The surface this nanobody covered was mostly helical, with nonpolar side chains lying among glutamines and acidic residues, and a short loop at one edge. It belonged to a DUF3551 domain-containing protein from Betaproteobacteria, possibly just one domain of it. All the structures and effects on binding you will meet here came from a structure prediction model, and none was measured at the bench.

Here is the target sequence: MNSSIKNRQAFLSCFYTFIRFFKRMGFVWFVWILSFNISFANSSNCYAIKNTDAKNFCLAISQQQASYCYSIRESDDKNMCLAQVKKQKSSCYSIKSSDQKNQCLALVP

And here is the starting nanobody, numbered sequentially rather than by an antibody scheme: QVQLQESGGGLVQPGGSLRLSCAASGTDFALLWMGWYRQAPGKERELVASIFLGENTYYAESVEGRFTISRDNVKNTLYLQMNSLKPEDTAMYYCRDSLYKSWGQGTQVTVSS

Here is the predicted structure of the unmutated complex.
Amino acid sequence: MNSSIKNRQAFLSCFYTFIRFFKRMGFVWFVWILSFNISFANSSNCYAIKNTDAKNFCLAISQQQASYCYSIRESDDKNMCLAQVKKQKSSCYSIKSSDQKNQCLALVP
Amino acid sequence: QVQLQESGGGLVQPGGSLRLSCAASGTDFALLWMGWYRQAPGKERELVASIFLGENTYYAESVEGRFTISRDNVKNTLYLQMNSLKPEDTAMYYCRDSLYKSWGQGTQVTVSS
């Protein structure tokens, strides 16, 4: 999850671009972006989802538990879920839809 | 179930800009994985940009550097900022929720002198 800082645009550490004291020793950073969508990663919101595959996807991401991915019935969505939770592109290559595979490869850190 | 409504399309000259919006509504939902697609006359629908968890983005090569996808979690609205528009960008643009497999009805973008 968090690595995505380079994506992190990252956030915390980021990004060398700044400043303060030439190097950021007491610097200012626009740290705003850890804008995680933390609020929507809250797993309690996931339980309101009626579509079972979407619910399991939500729970897998918010709780970072691959076990929810294995309950997803659509294989391409399951593989996207696994790639995201495990932070490994290997599951992306099992995706059959080329658009979804390309998204997986680009969106998985 | 989620309902998606696009807006912001229109006629614009080459080099111009437009900002598309996609308002999401419906029962409680998370909007974890959203995207913009487009379909030009006589062509297949193609992915333009997508965003995962509000921060990880993907862009088709034809639009990278010109288009920016973003979303507002408070308003549950997805955006596509389109700059440096070209006649090739003329298409019907659709918003999609990849988890719910839901589509909007589309908004037309026409780039023409």

At the outset, the binder's W33 and F52 lay against a target patch around M80 and L107, while CDR3 reached A54, F57 and D77. Each mutant was made from the best design so far and compared with it.

We began with L32R, N56D and K101Y. The binder's L32 had rested on the target's C58, N56 had hydrogen-bonded to the backbone of L107, and K101 had formed a salt bridge with D77. Together the changes were expected to reduce affinity sharply. No reliable pose emerged, so the loss could not be traced, though placing a charge at a nonpolar contact and removing a salt bridge were both plausible costs.

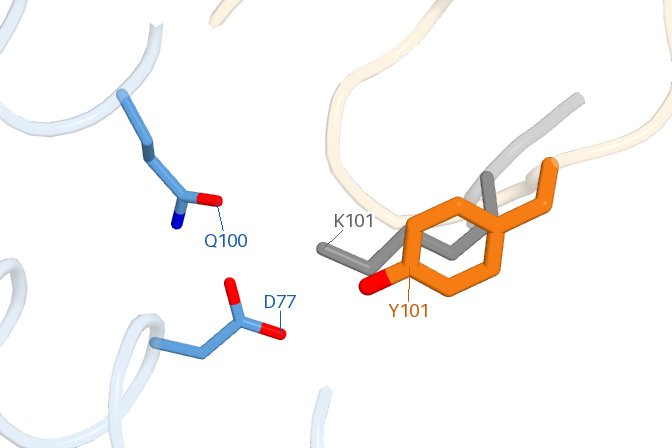
K101Y near the target's D77 and Q100, with the mutant laid onto the earlier pose, the old side chain gray, the new one orange and target residues blue. In every panel, a dashed line is a polar contact in that particular model; a bond that most other predictions lack is treated as absent in the text.

Next came N56K alone, replacing the CDR2 asparagine that leaned on the target's L107 and bonded to its backbone. This was expected to enhance affinity, and it became the best design so far. The lysine only brushed the target's Q84, L107 and P109. Elsewhere, the binder's L47 gained contact with D99 and its W33 left L107. These contacts offered no clear explanation for the gain.

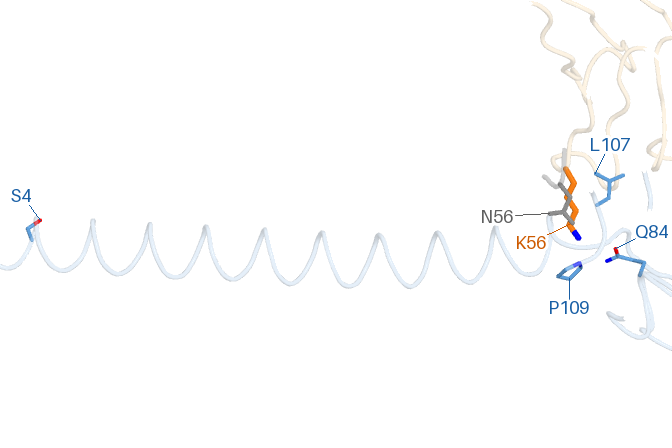
N56K beside the target's Q84, L107 and P109.

In CDR3, Y100L replaced a tyrosine that by now only grazed the target's I49. Expected affinity was essentially unchanged, and the change was set aside. The leucine settled against the target's N51, apparently trading one peripheral contact for another.

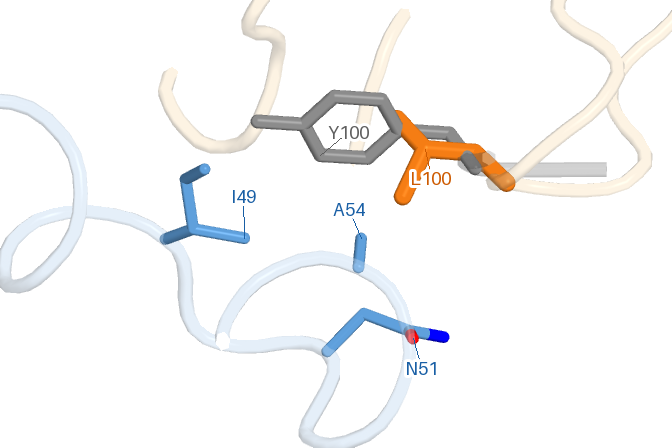
Y100L with the target's I49, N51 and A54.

Another mutant combined Y100L with F29P and F52L. The binder's F29 had no lasting contact, Y100 skimmed the target's I49, and F52 covered F57, M80, Q84 and L107. The combination was expected to enhance affinity, and all three changes were carried forward. P29 stayed off the target, L100 met N51, and L52 kept the old contacts except M80. The binder's K56 now hydrogen-bonded to Q84. Perhaps the smaller leucine let CDR2 settle better, but this mutant could not apportion the credit.

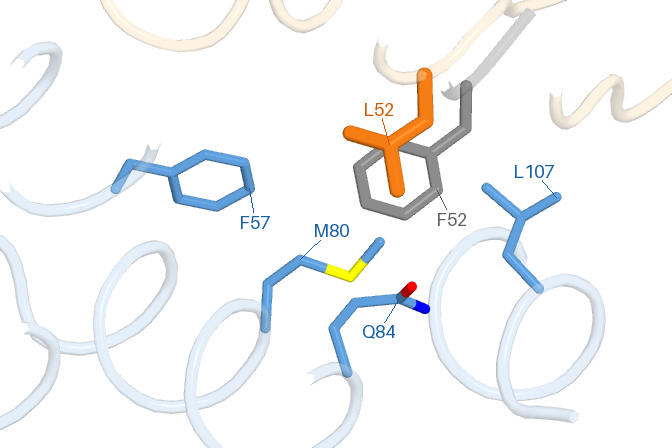
F52L among the target's F57, M80, Q84 and L107.

Then came D28A, S50D and L99V. The binder's D28 had lain along the target's I49 and K50, bonding to the backbone of K50 and N51. Its S50 had bonded to Q103, and its L99 had touched A54, F57 and D77. A large reduction in affinity was expected. The pose shifted, putting A28 by the target's A48, D50 against L107 and V99 against F57 and C58. The binder's W33 also lost its bond to Q103. Giving up hydrogen bonds at separate parts of the site probably unseated the nanobody.

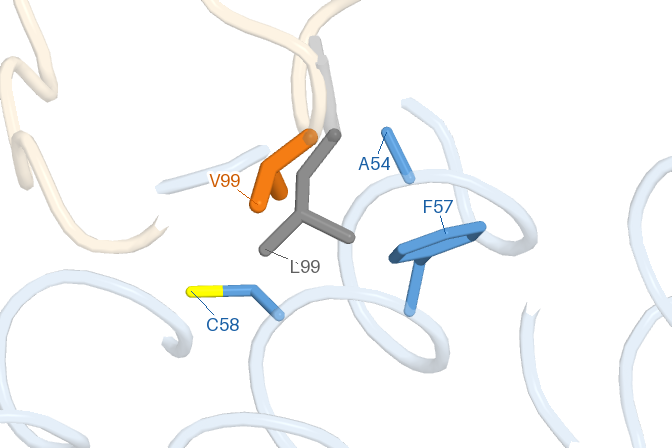
L99V near the target's A54, F57 and C58, with the old binder laid onto the new pose.

L52R put an arginine in place of the leucine nestled against the target's F57, Q84 and L107. It was expected to reduce affinity. The arginine reached M80 and hydrogen-bonded to Q84, as did the backbone of the binder's L53, but it left L107, and K56 lost its own bond to Q84. New hydrogen bonds apparently could not pay for a long, charged side chain in a largely nonpolar spot.

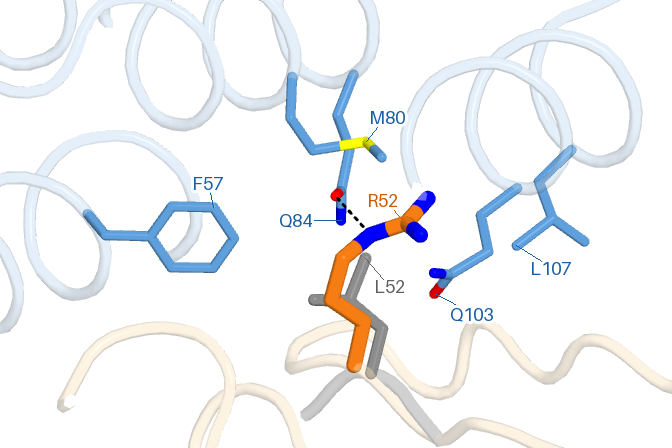
L52R with the target's F57, M80, Q84 and L107.

The following mutant carried L32M, K56N and L99P. The binder's L32 had contacted the target's I49, A54 and C58, K56 had bonded to Q84, and L99 had contacted A54, F57 and D77. Affinity was expected to fall steeply. M32 lay toward C58 and I61, N56 bonded to the backbone of L107, and P99 no longer reached D77. The binder's D28 lost its backbone bonds and L100 left N51, suggesting a loosened hold on the target's loop.

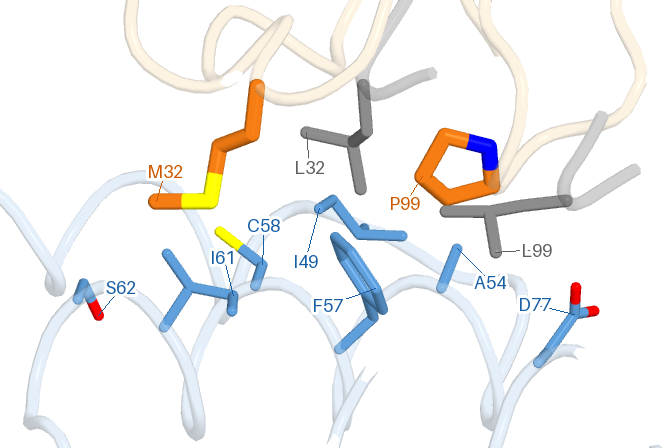
L99P and L32M near the target's I49, A54, F57, C58 and I61.

With L52N, the leucine against the target's F57, Q84 and L107 became a polar residue of similar size. This change alone was expected to reduce affinity greatly. The asparagine lost F57 and made only glancing contact with Q84 and L107, while the binder's K56 gave up its bond to Q84. Nonpolar character, and not just size, seemed to matter here.

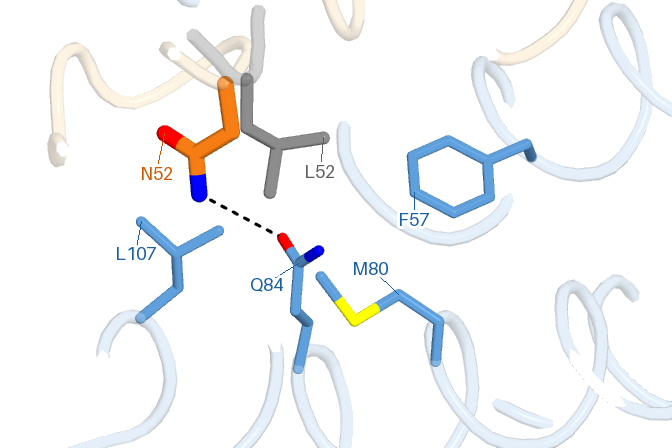
L52N among the target's F57, M80, Q84 and L107.

L52F, Y58S and L100W then arrived together. The binder's L52 had its usual contacts with F57, Q84 and L107, while Y58 covered the target's N102, Q103 and A106, and L100 touched N51. The expected result was a major reduction in affinity. F52 added I61 and M80, and W100 stayed on N51, but S58 hardly reached A106 and L107, and the binder's S50 lost its bond to Q103. Removing the tyrosine's broad face was a likely contributor, though it was not tested alone.

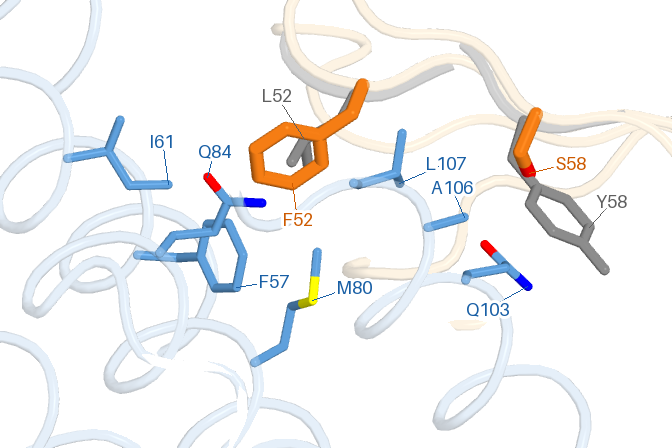
L52F and Y58S with the target's F57, M80, Q103, A106 and L107.

Another mutant brought in D28E, L52Y and S98D. The binder's D28 had held the backbone of the target's K50 and N51, L52 had sat by F57, Q84 and L107, and S98 had grazed D77. These changes were expected to reduce affinity considerably. E28 lost the bond to N51, Y52 added M80, and D98 made no stable contact. The binder's W33 also stopped bonding to Q103. An aspartate near the acidic D77 may have been repelled, but the other changes could also have been responsible.

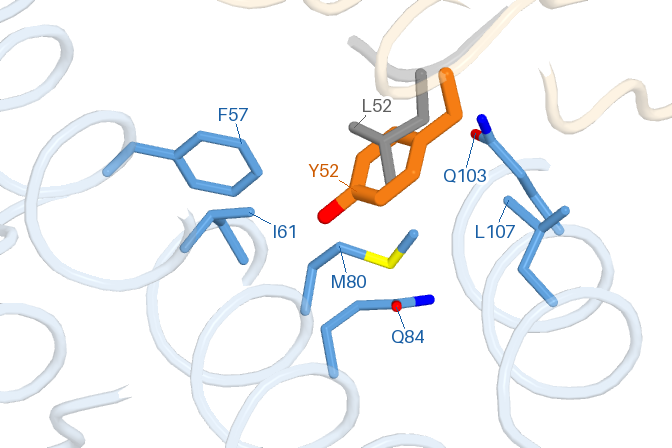
L52Y near the target's F57, M80, Q84 and L107.

K101G removed the CDR3 lysine that formed the salt bridge with the target's D77. Reduced affinity was expected. Glycine made no steady contact and no other losses appeared, so the charge pair probably contributed, although extra loop flexibility could also have mattered.

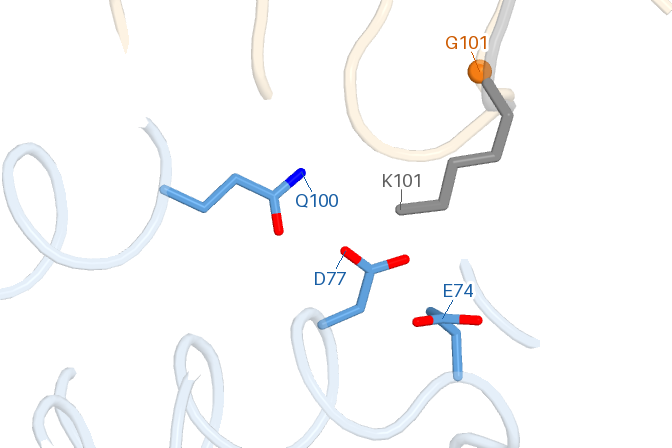
K101G with the target's E74, D77 and Q100.

T57N altered a CDR2 threonine that only skimmed the target's L107. It was expected to reduce affinity. The asparagine touched L107 just as lightly, so the contacts left this result unexplained.

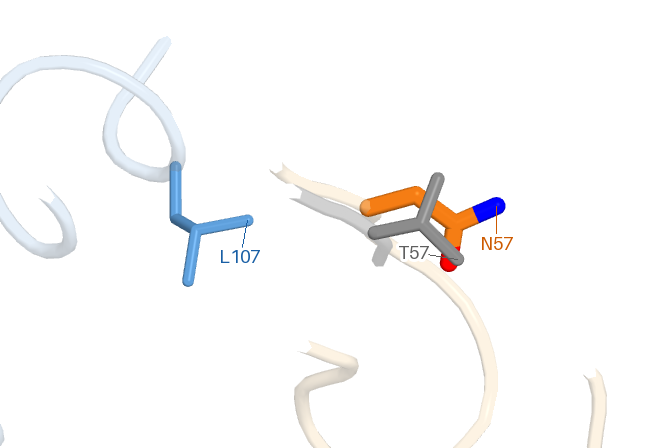
T57N beside the target's L107.

L52F on its own restored the original phenylalanine where leucine met the target's F57, Q84 and L107. The expectation was reduced affinity. The ring kept those contacts and added M80, so touching more of the target was no advantage. This supported a role for F52L in the earlier gain, probably because leucine fitted the space better.

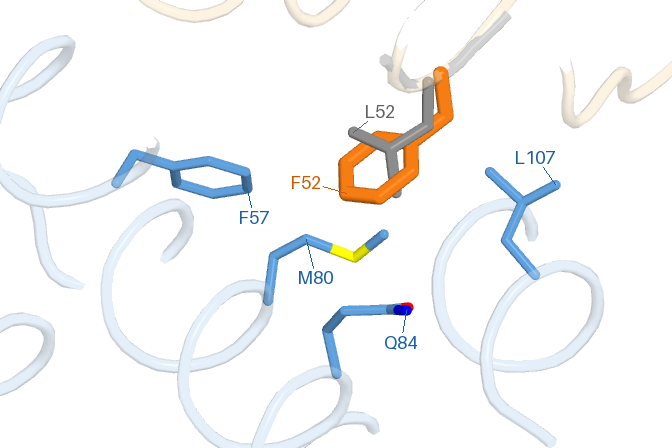
L52F among the target's F57, M80, Q84 and L107.

S50Y swapped the binder's small serine, hydrogen-bonded to the target's Q103, for a tyrosine. Affinity was expected to drop severely. The model could not place this mutant with confidence. Most likely, a bulky ring had no room so near the middle of the interface.

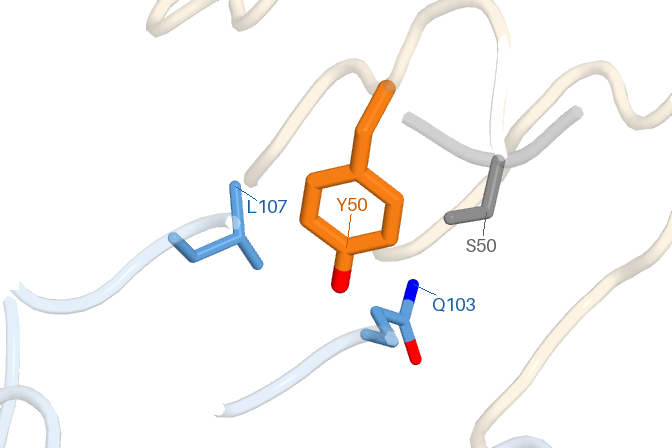
S50Y near the target's Q103 and L107.

K56N returned the starting asparagine to the position where lysine bonded to the target's Q84. This was expected to reduce affinity. N56 only brushed Q84 and L107, while the binder's L52 picked up M80. The result agreed with the earlier preference for lysine, whose longer reach may have helped, although that preference had appeared before the Q84 bond did.

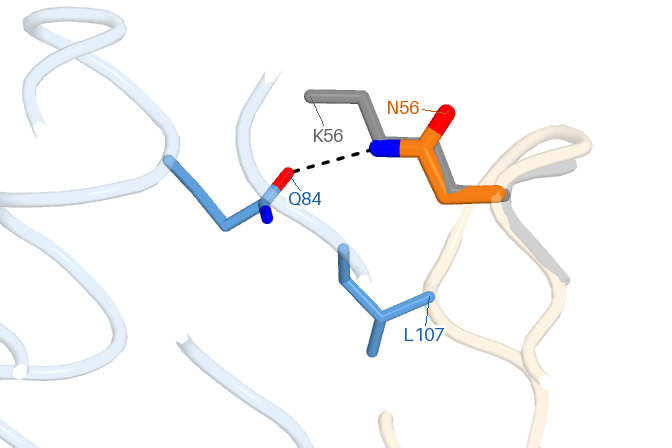
K56N by the target's Q84 and L107, with the old binder laid onto the new pose.

We then had L32F, L52F and K56G. The binder's L32 had touched the target's I49, A54 and C58, L52 had touched F57, Q84 and L107, and K56 had bonded to Q84. A large reduction in affinity was expected. F32 kept only C58, F52 spread to I61 and M80, and G56 scarcely met L107. The binder's D28 also lost its bond to N51. Since L52F alone had cost less, the other changes probably added to the damage.

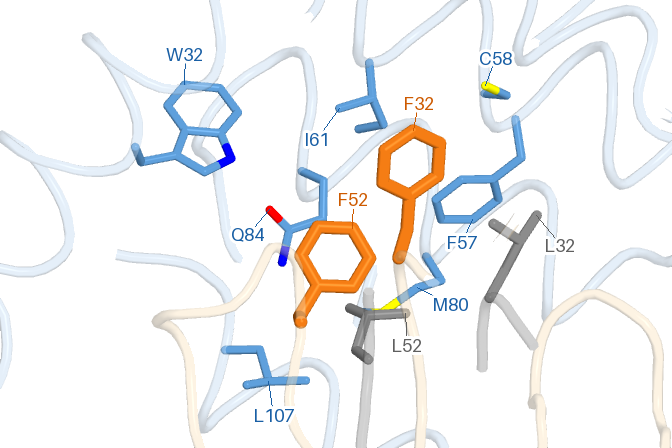
L52F and L32F with the target's F57, C58, I61, M80, Q84 and L107.

S98F placed a phenylalanine in CDR3, where serine had made slight contact with the target's D77. It was expected to enhance affinity, and this mutant became the best design so far. The ring lay against the target's Q100 and Q103, and the binder's framework residue Y37 gained a hydrogen bond to D99. The phenylalanine seemed to fill space the serine had left unused.

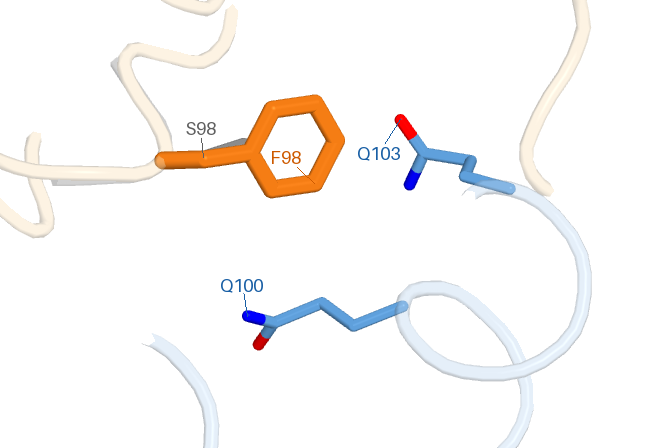
S98F with the target's Q100 and Q103.

F98Y added a hydroxyl to that ring against the target's Q100 and Q103. Affinity was expected to stay about the same, so phenylalanine was retained. The tyrosine kept the contacts and hydrogen-bonded to Q103, a gain perhaps offset by the cost of stripping water from the hydroxyl.

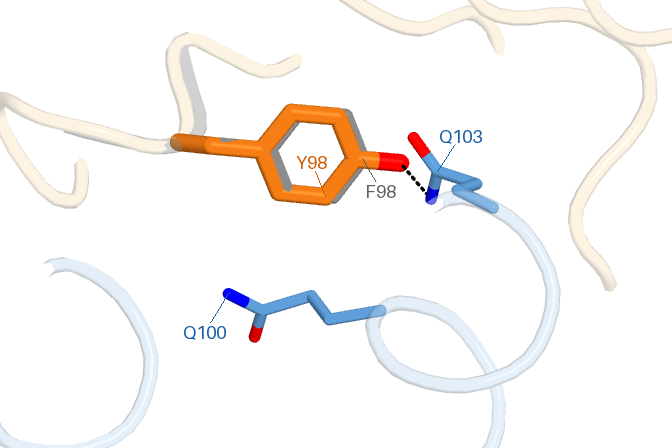
F98Y beside the target's Q100 and Q103.

The best design overall carried F29P, F52L, N56K, S98F and Y100L. It had a confidently predicted interface and was expected to have much higher affinity than the starting nanobody.

Here is its sequence: QVQLQESGGGLVQPGGSLRLSCAASGTDPALLWMGWYRQAPGKERELVASILLGEKTYYAESVEGRFTISRDNVKNTLYLQMNSLKPEDTAMYYCRDFLLKSWGQGTQVTVSS

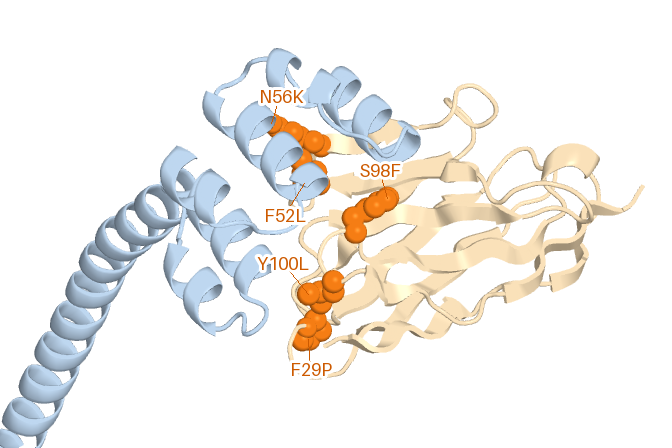
The whole final complex, with the target pale blue, the binder pale orange and the side chains that differ from the start as orange spheres.

So what did this target want? The predictions favored a compact, nonpolar leucine at binder position 52, against the target's F57, Q84 and L107, and an aromatic ring at 98, over Q100 and Q103. They favored lysine at 56, near Q84, and at 101, paired with D77. Around the target's Q103, the best design kept a small hydrogen-bonding serine at 50 alongside W33 and Y58. It also kept D28 on the loop backbone and leucines at 32 and 99 around A54, although the evidence for these and Y58 came only from combined changes, and W33 was never varied. Position 100 accepted either tyrosine or leucine.

The predictions argued against polar, charged or aromatic side chains at 52, bulk at 50, asparagine at 56 or 57, and glycine at 101. An extra contact or hydrogen bond was not enough in itself, and the favored side chains seemed to be those that fitted while leaving their neighbors' interactions intact.